The target is a DUF2533 family protein from Bacillaceae.

Target sequence: MSVHLQIADQIKKHRQAQKQFQQMDQKREAAIEKAVSEAKQGKPFTTTAINRITEEMNQLAKLYQLPTRKLVTVEMVKTYALRMQK

Starting antibody Fv, each chain numbered sequentially: VH: QVQLVESGGGVVRPGRSLRLSCAASGFTFSSSDMNWVRQAPGKGLEWVAYIKKGGSEKYYRDSVKGRFTISRDDSKNTLYLQMNSLRTEDTAVYYCARLVLPMFKESPSPGEGDVWGLGTTVTVSS VL: DIVMTQSPLSLSVTPGEPASISCRSSQSLTRKSGLTFLDWYLQKPGHSPQLLIYLASNRFSGVPDRFSGSGSGTEYTLKISRVEAEDVGVYYCMQSLRIRYTFGQGTKLEIK

Every structure and change in binding described here is a computed prediction rather than a measurement.

## Mutant 1

Heavy-chain Tyr59Asn and Phe104Trp and light-chain Leu97Trp modify the starting parent, and predicted affinity falls sharply. In the parent, Phe104 nestles against target Ile32, Val72, Met76 and Tyr80, Tyr59 rests on target Met84, and Leu97 grazes target Arg83. The mutant cannot be placed reliably. Tryptophan may crowd the hydrophobic site around Phe104, but its effect is not isolated.

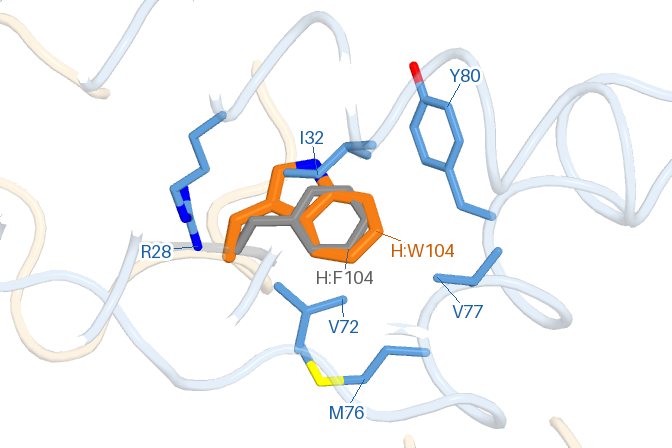
Heavy-chain Phe104Trp near target Ile32, Val72, Met76 and Tyr80, with the old side chain gray, the new one orange and target residues blue. In every panel, a dashed line is a polar contact in that particular model; the discussion ignores those that don't recur across predictions.

## Mutant 2

The substitutions are heavy-chain Lys52Tyr, Lys105Trp and Glu112Trp, and the predicted verdict is strongly destabilizing for binding. They remove the charges that let Lys52 pair with target Glu33 and Glu112 with target Arg69. That loss may outweigh relieving the repulsion between Lys105 and Arg69, though no dependable complex emerges to check this.

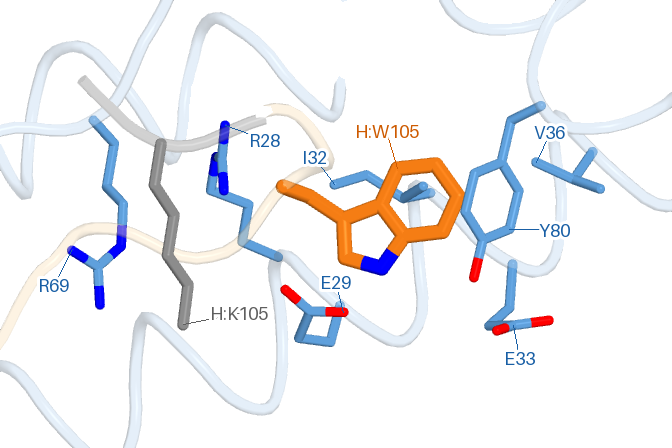
Heavy-chain Lys105Trp, overlaid on the parent's pose, with target Arg28, Glu29 and Arg69.

## Mutant 3

The light-chain Arg100Lys mutant's affinity is estimated to be close to the parent's. Arginine sits near target Lys86, a like charge, while lysine only brushes it. The positive charge remains, so little probably changes electrostatically.

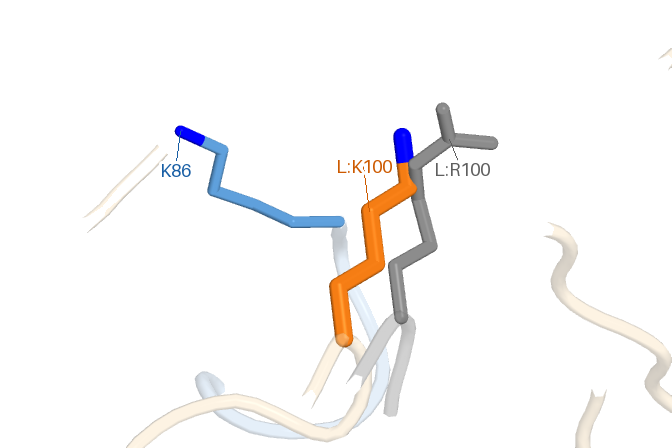
Light-chain Arg100Lys beside target Lys86.

## Mutant 4

With light-chain Arg98Asp, the binder is predicted to engage the target less strongly than the parent does. Arginine skims target Leu82, Arg83 and Gln85, and aspartate makes equally faint contact with target Arg83 and Lys86. These contacts explain little, but elsewhere heavy-chain Phe104 loses its backbone hydrogen bond to target Lys70, which may contribute.

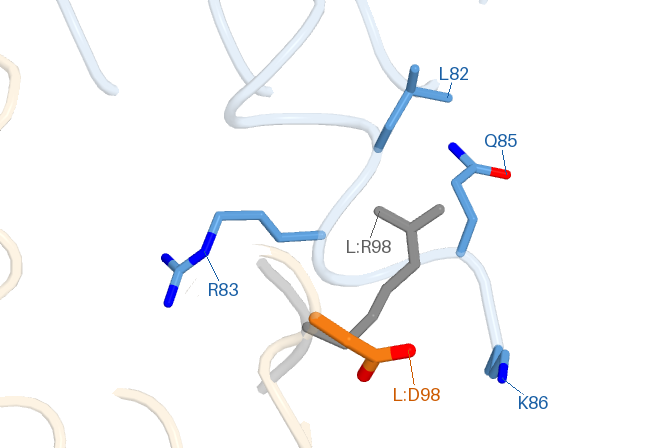
Light-chain Arg98Asp with target Leu82, Arg83, Gln85 and Lys86.

## Mutant 5

Heavy-chain Met103Ile and Ser109Gly arrive with light-chain Arg98Gln, and modelled affinity falls. In CDR-H3, the third heavy-chain binding loop, Met103 spans target Met76 and Tyr80, whereas the shorter, branched isoleucine reaches only Tyr80. Neither Gly109 nor Gln98 holds a lasting contact. Reduced packing is one plausible cause.

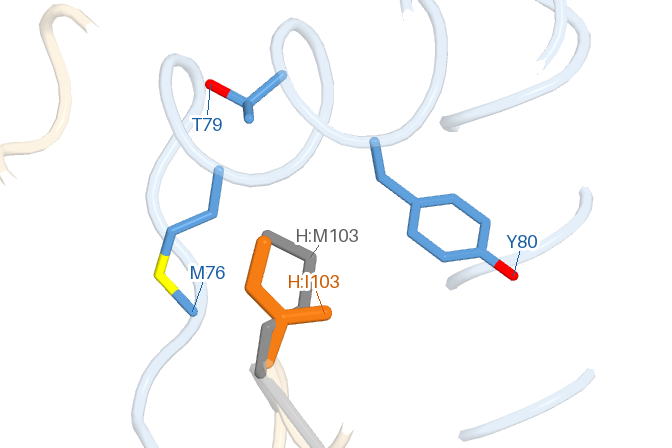
Heavy-chain Met103Ile with target Met76, Thr79 and Tyr80.

## Mutant 6

For light-chain Tyr101Gln, the computed verdict is neutral for binding. Tyrosine's hydrogen bond to target Arg83 gives way to a glancing contact, while heavy-chain Met103 gains packing against target Thr79. That bond appears dispensable or easily offset.

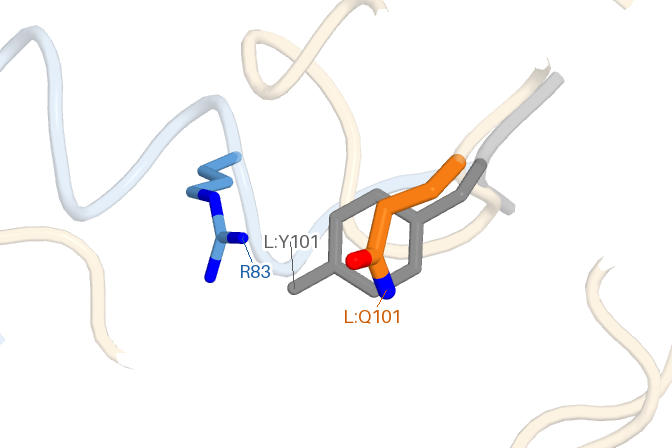
Light-chain Tyr101Gln beside target Arg83.

## Mutant 7

The heavy-chain Lys105Tyr mutant's affinity is estimated to be higher than the parent's. Lysine lies against target Arg69, bringing positive charges together. Tyrosine keeps the packing without the charge, which probably explains the gain, and neighboring heavy-chain Glu106 now also touches Arg69. This mutant becomes the parent.

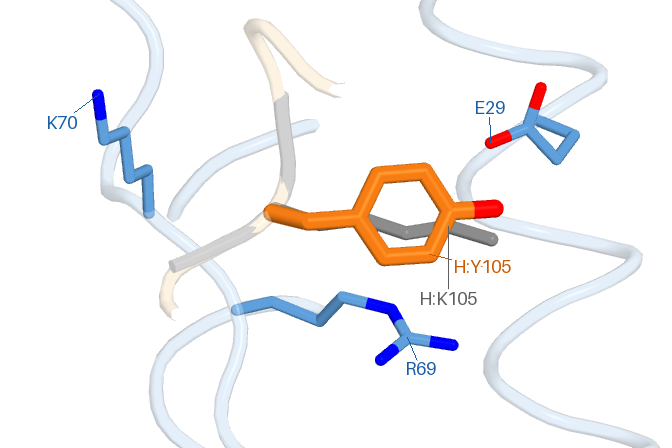
Heavy-chain Lys105Tyr with target Glu29, Arg69 and Lys70.

## Mutant 8

Carrying heavy-chain Phe104Pro and Tyr105Arg and light-chain Arg98Ser, the binder is expected to engage far less strongly than the parent. No trustworthy pose results, leaving several suspects. Proline lacks both the aromatic ring and the backbone NH of Phe104, and arginine restores positive charge beside target Arg69. Serine may also be too short for the hydrogen bond that Arg98 makes to the backbone of target Leu82 in this parent.

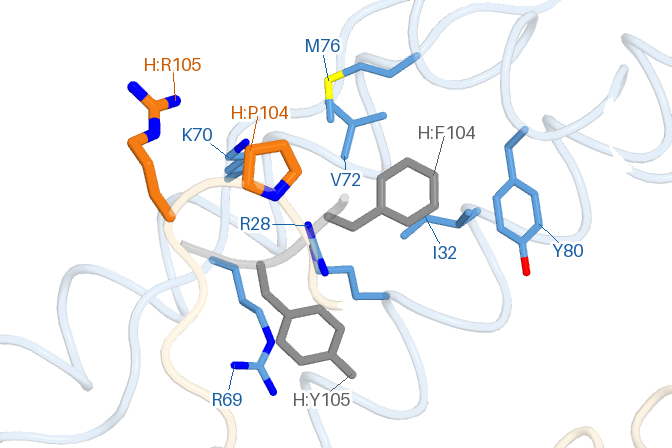
Heavy-chain Phe104Pro and Tyr105Arg, overlaid on the parent's pose, with target Ile32, Arg69, Lys70 and Tyr80.

## Mutant 9

Light-chain Ile99Val trims a CDR-L3 side chain, and predicted affinity holds steady. Valine preserves both the backbone hydrogen bond with target Arg83 and the packing against target Arg83 and Met84, so isoleucine's extra carbon seems unnecessary. The parent keeps Ile99.

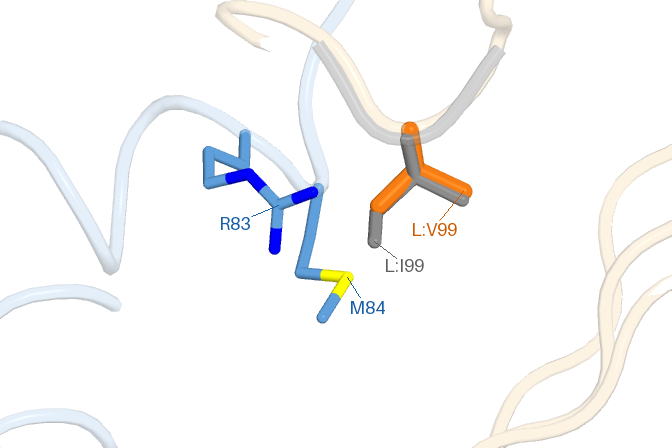
Light-chain Ile99Val with target Arg83 and Met84.

## Mutant 10

The substitution is heavy-chain Glu112Thr, and the prediction is strongly destabilizing for binding. Glutamate forms a salt bridge with target Arg69, whereas threonine makes no persistent contact. The bridge apparently matters more than escaping the like charge of target Asp25 or gaining a hydrogen bond from heavy-chain Tyr105 to target Glu29.

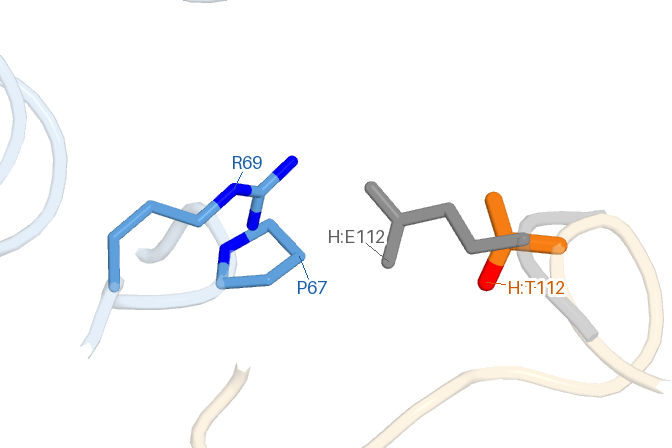
Heavy-chain Glu112Thr with target Pro67 and Arg69.

## Mutant 11

With heavy-chain Tyr50Arg and Tyr105Phe and light-chain Ile99Val, affinity is estimated to be far below the parent's. The binding geometry is uncertain. Since Ile99Val alone is tolerated, suspicion falls on the new charge at position 50, where tyrosine grazes target Met84, or on removing the hydroxyl from Tyr105, which lies against target Arg69.

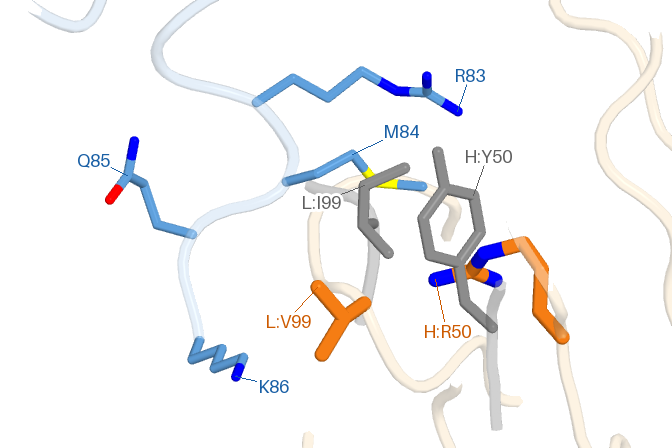
Light-chain Ile99Val and heavy-chain Tyr50Arg with target Arg83 and Met84.

## Mutant 12

The mutant combining heavy-chain Lys53Arg and Tyr105Asp with light-chain Arg98Asp is modelled as engaging much less strongly than the parent. Arg53 retains salt bridges to target Glu29 and Glu33, but Asp105 leaves target Arg69 and Asp98 releases target Leu82. The binder shifts, gaining some contacts while separating heavy-chain Glu57 from target Lys40 and heavy-chain Met103 from target Met76. Placing an acid near an arginine does not guarantee a salt bridge.

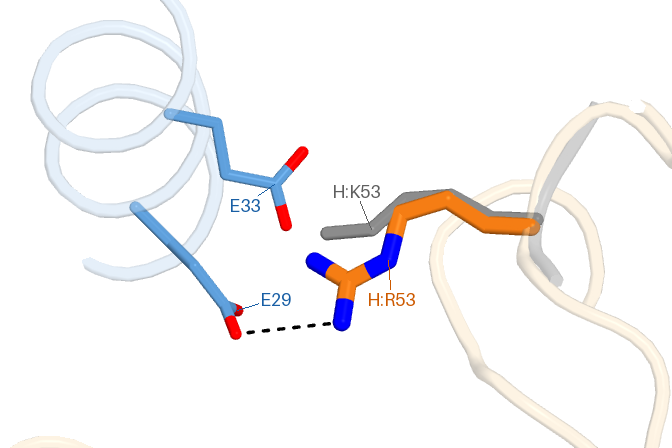
Heavy-chain Lys53Arg with target Glu29 and Glu33, the parent overlaid on the mutant's pose.

## Mutant 13

Heavy-chain Met103Ile and Pro110Glu join light-chain Ile99Leu, and computed affinity drops. Ile103 holds target Met76 and Thr79 but loses Tyr80, again covering less than methionine. Leu99 keeps its backbone bond but stops packing against target Arg83 and Met84, and light-chain Ser96 loses its hydrogen bond to Arg83. Any of these losses could contribute, while position 110 makes no stable contact either way.

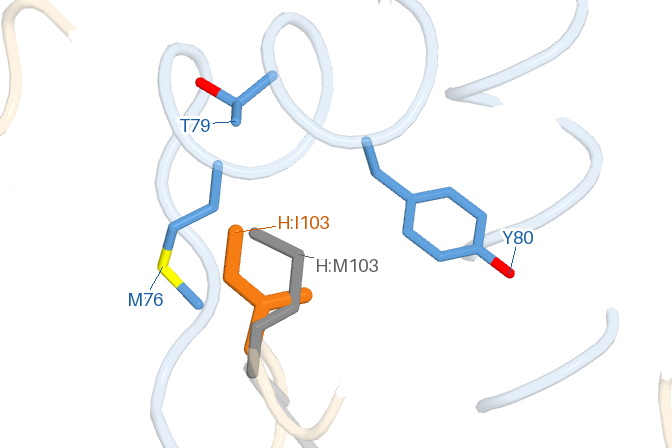
Heavy-chain Met103Ile with target Met76, Thr79 and Tyr80.

## Mutant 14

For heavy-chain Leu101Val, the predicted effect on binding is neutral. Leucine touches target Tyr80 and Arg83, and the smaller valine reaches only Arg83. Its contact with Tyr80 may be expendable because heavy-chain Met103 and Phe104 also cover that ring.

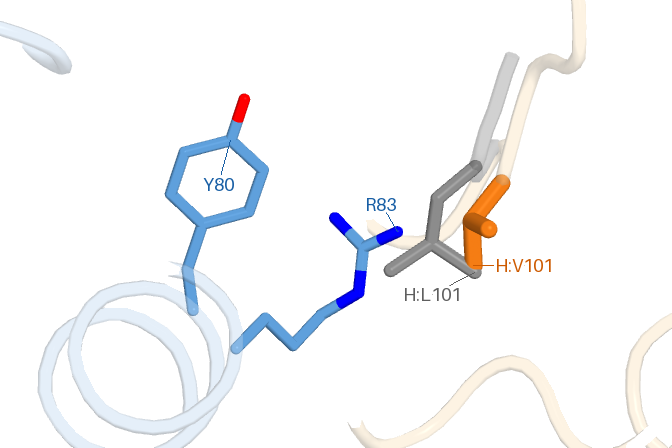
Heavy-chain Leu101Val with target Tyr80 and Arg83.

## Mutant 15

With heavy-chain Phe104Tyr and Ser107Asp and light-chain Arg31Glu, estimated affinity is much lower than the parent's. Tyr104 keeps its backbone bonds but loses target Val72 and Met76, suggesting that a hydroxyl suits this greasy site poorly. Position 107 still grazes target Pro67, and position 31 still rests on target Thr79. Light-chain Lys32 and Arg98 also lose contacts, so the cause remains uncertain.

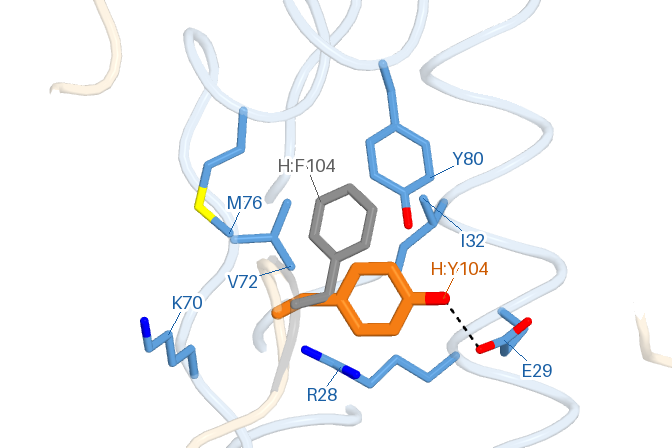
Heavy-chain Phe104Tyr with target Ile32, Val72, Met76 and Tyr80.

## Mutant 16

The light-chain Arg31Gln mutant is predicted to engage about as strongly as the parent. Both side chains lean on target Thr79 from CDR-L1, so this contact seems not to need a positive charge.

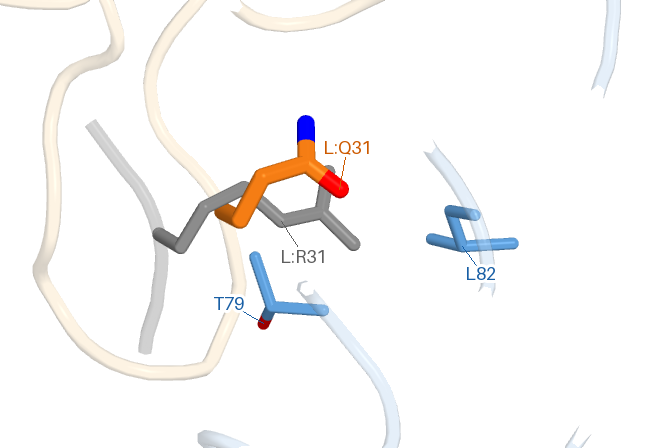
Light-chain Arg31Gln with target Thr79 and Leu82.

## Mutant 17

Heavy-chain Leu101Asp, Tyr105Gln and Glu106Asn alter CDR-H3, and predicted affinity falls steeply. Asp101 trades packing against target Tyr80 and Arg83 for a salt bridge to Arg83. Gln105 adds a backbone hydrogen bond to target Lys70, while Asn106 bonds to target Thr68 but leaves Arg69. Polar groups must shed water to pair, so these new bonds may not repay the lost packing.

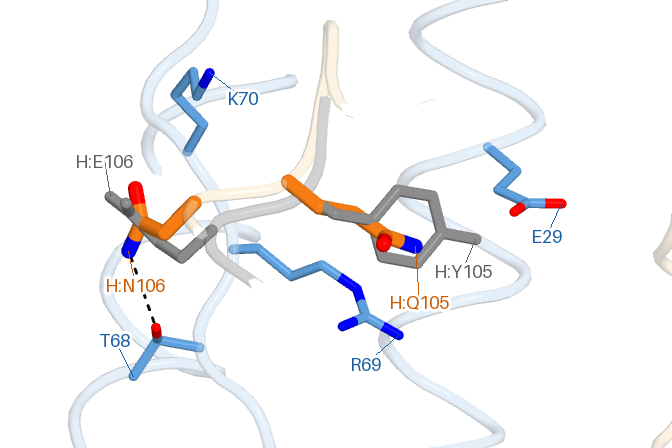
Heavy-chain Glu106Asn and Tyr105Gln with target Thr68, Arg69 and Lys70.

## Mutant 18

The substitutions are heavy-chain Pro102Phe and light-chain Arg31Glu and Tyr101Ile, and the predicted verdict is strongly stabilizing for binding. Their own contacts do not explain it: position 102 still has no lasting partner, Glu31 stays on target Thr79, and Ile101 gives up the hydrogen bond to target Arg83.

Elsewhere, heavy-chain Glu106 gains a salt bridge to target Lys70, heavy-chain Ser107 a backbone hydrogen bond with target Thr68, and heavy-chain Ser109 packing against target Pro67. Replacing proline may let CDR-H3 settle along this target loop, but no substitution can be credited alone. All three are kept.

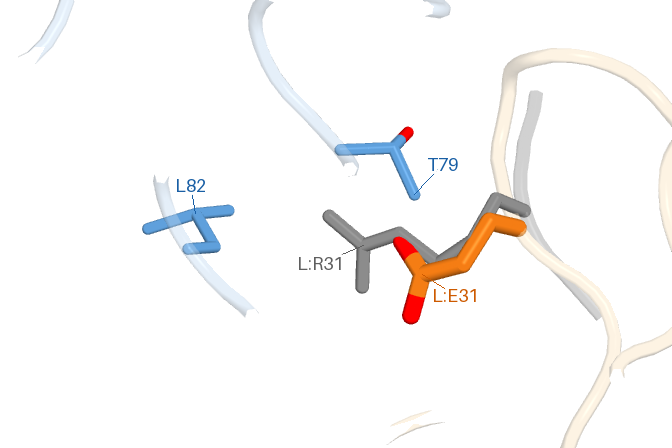
Light-chain Arg31Glu with target Thr79 and Leu82.

## What the target wants

Mutant 18 is the best design overall, with a confidently modelled interface and far better predicted binding than the start. It carries heavy-chain Pro102Phe and Lys105Tyr and light-chain Arg31Glu and Tyr101Ile.

Final sequence: VH: QVQLVESGGGVVRPGRSLRLSCAASGFTFSSSDMNWVRQAPGKGLEWVAYIKKGGSEKYYRDSVKGRFTISRDDSKNTLYLQMNSLRTEDTAVYYCARLVLFMFYESPSPGEGDVWGLGTTVTVSS VL: DIVMTQSPLSLSVTPGEPASISCRSSQSLTEKSGLTFLDWYLQKPGHSPQLLIYLASNRFSGVPDRFSGSGSGTEYTLKISRVEAEDVGVYYCMQSLRIRITFGQGTKLEIK

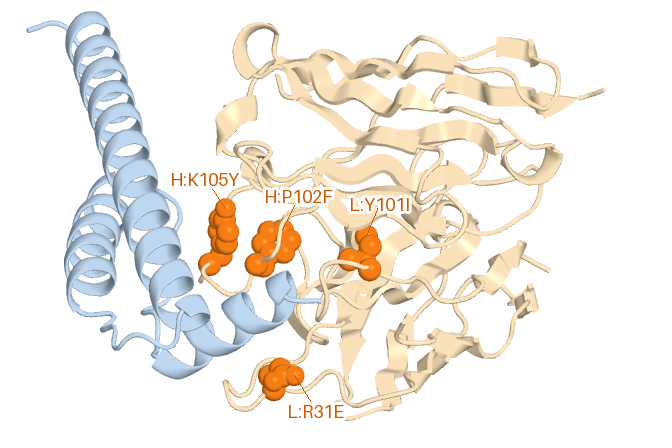
The final complex, with the target pale blue, the binder pale orange and side chains that differ from the start as orange spheres.

The predictions favor a hydrophobic center, with heavy-chain Met103 and Phe104 covering target Ile32, Val72, Met76 and Tyr80, although replacements there appear only in combinations. The clearest evidence concerns target Arg69, which favors glutamate at heavy-chain 112 and tyrosine over lysine at heavy-chain 105. Polar heavy-chain Glu106 and Ser107 extend the grip along the same target loop.

Around this center, the favored design keeps heavy-chain Lys52 and Lys53 facing target glutamates, heavy-chain Glu57 facing target Lys40, and small hydrophobic side chains against target Arg83: leucine or valine at heavy-chain 101, and isoleucine or valine at light-chain 99. Light-chain 31 and 101 are more permissive. The predictions argue against removing the acid at heavy-chain 112, putting positive charge at heavy-chain 105 or aspartate at light-chain 98, and exchanging hydrophobic packing for polar contacts.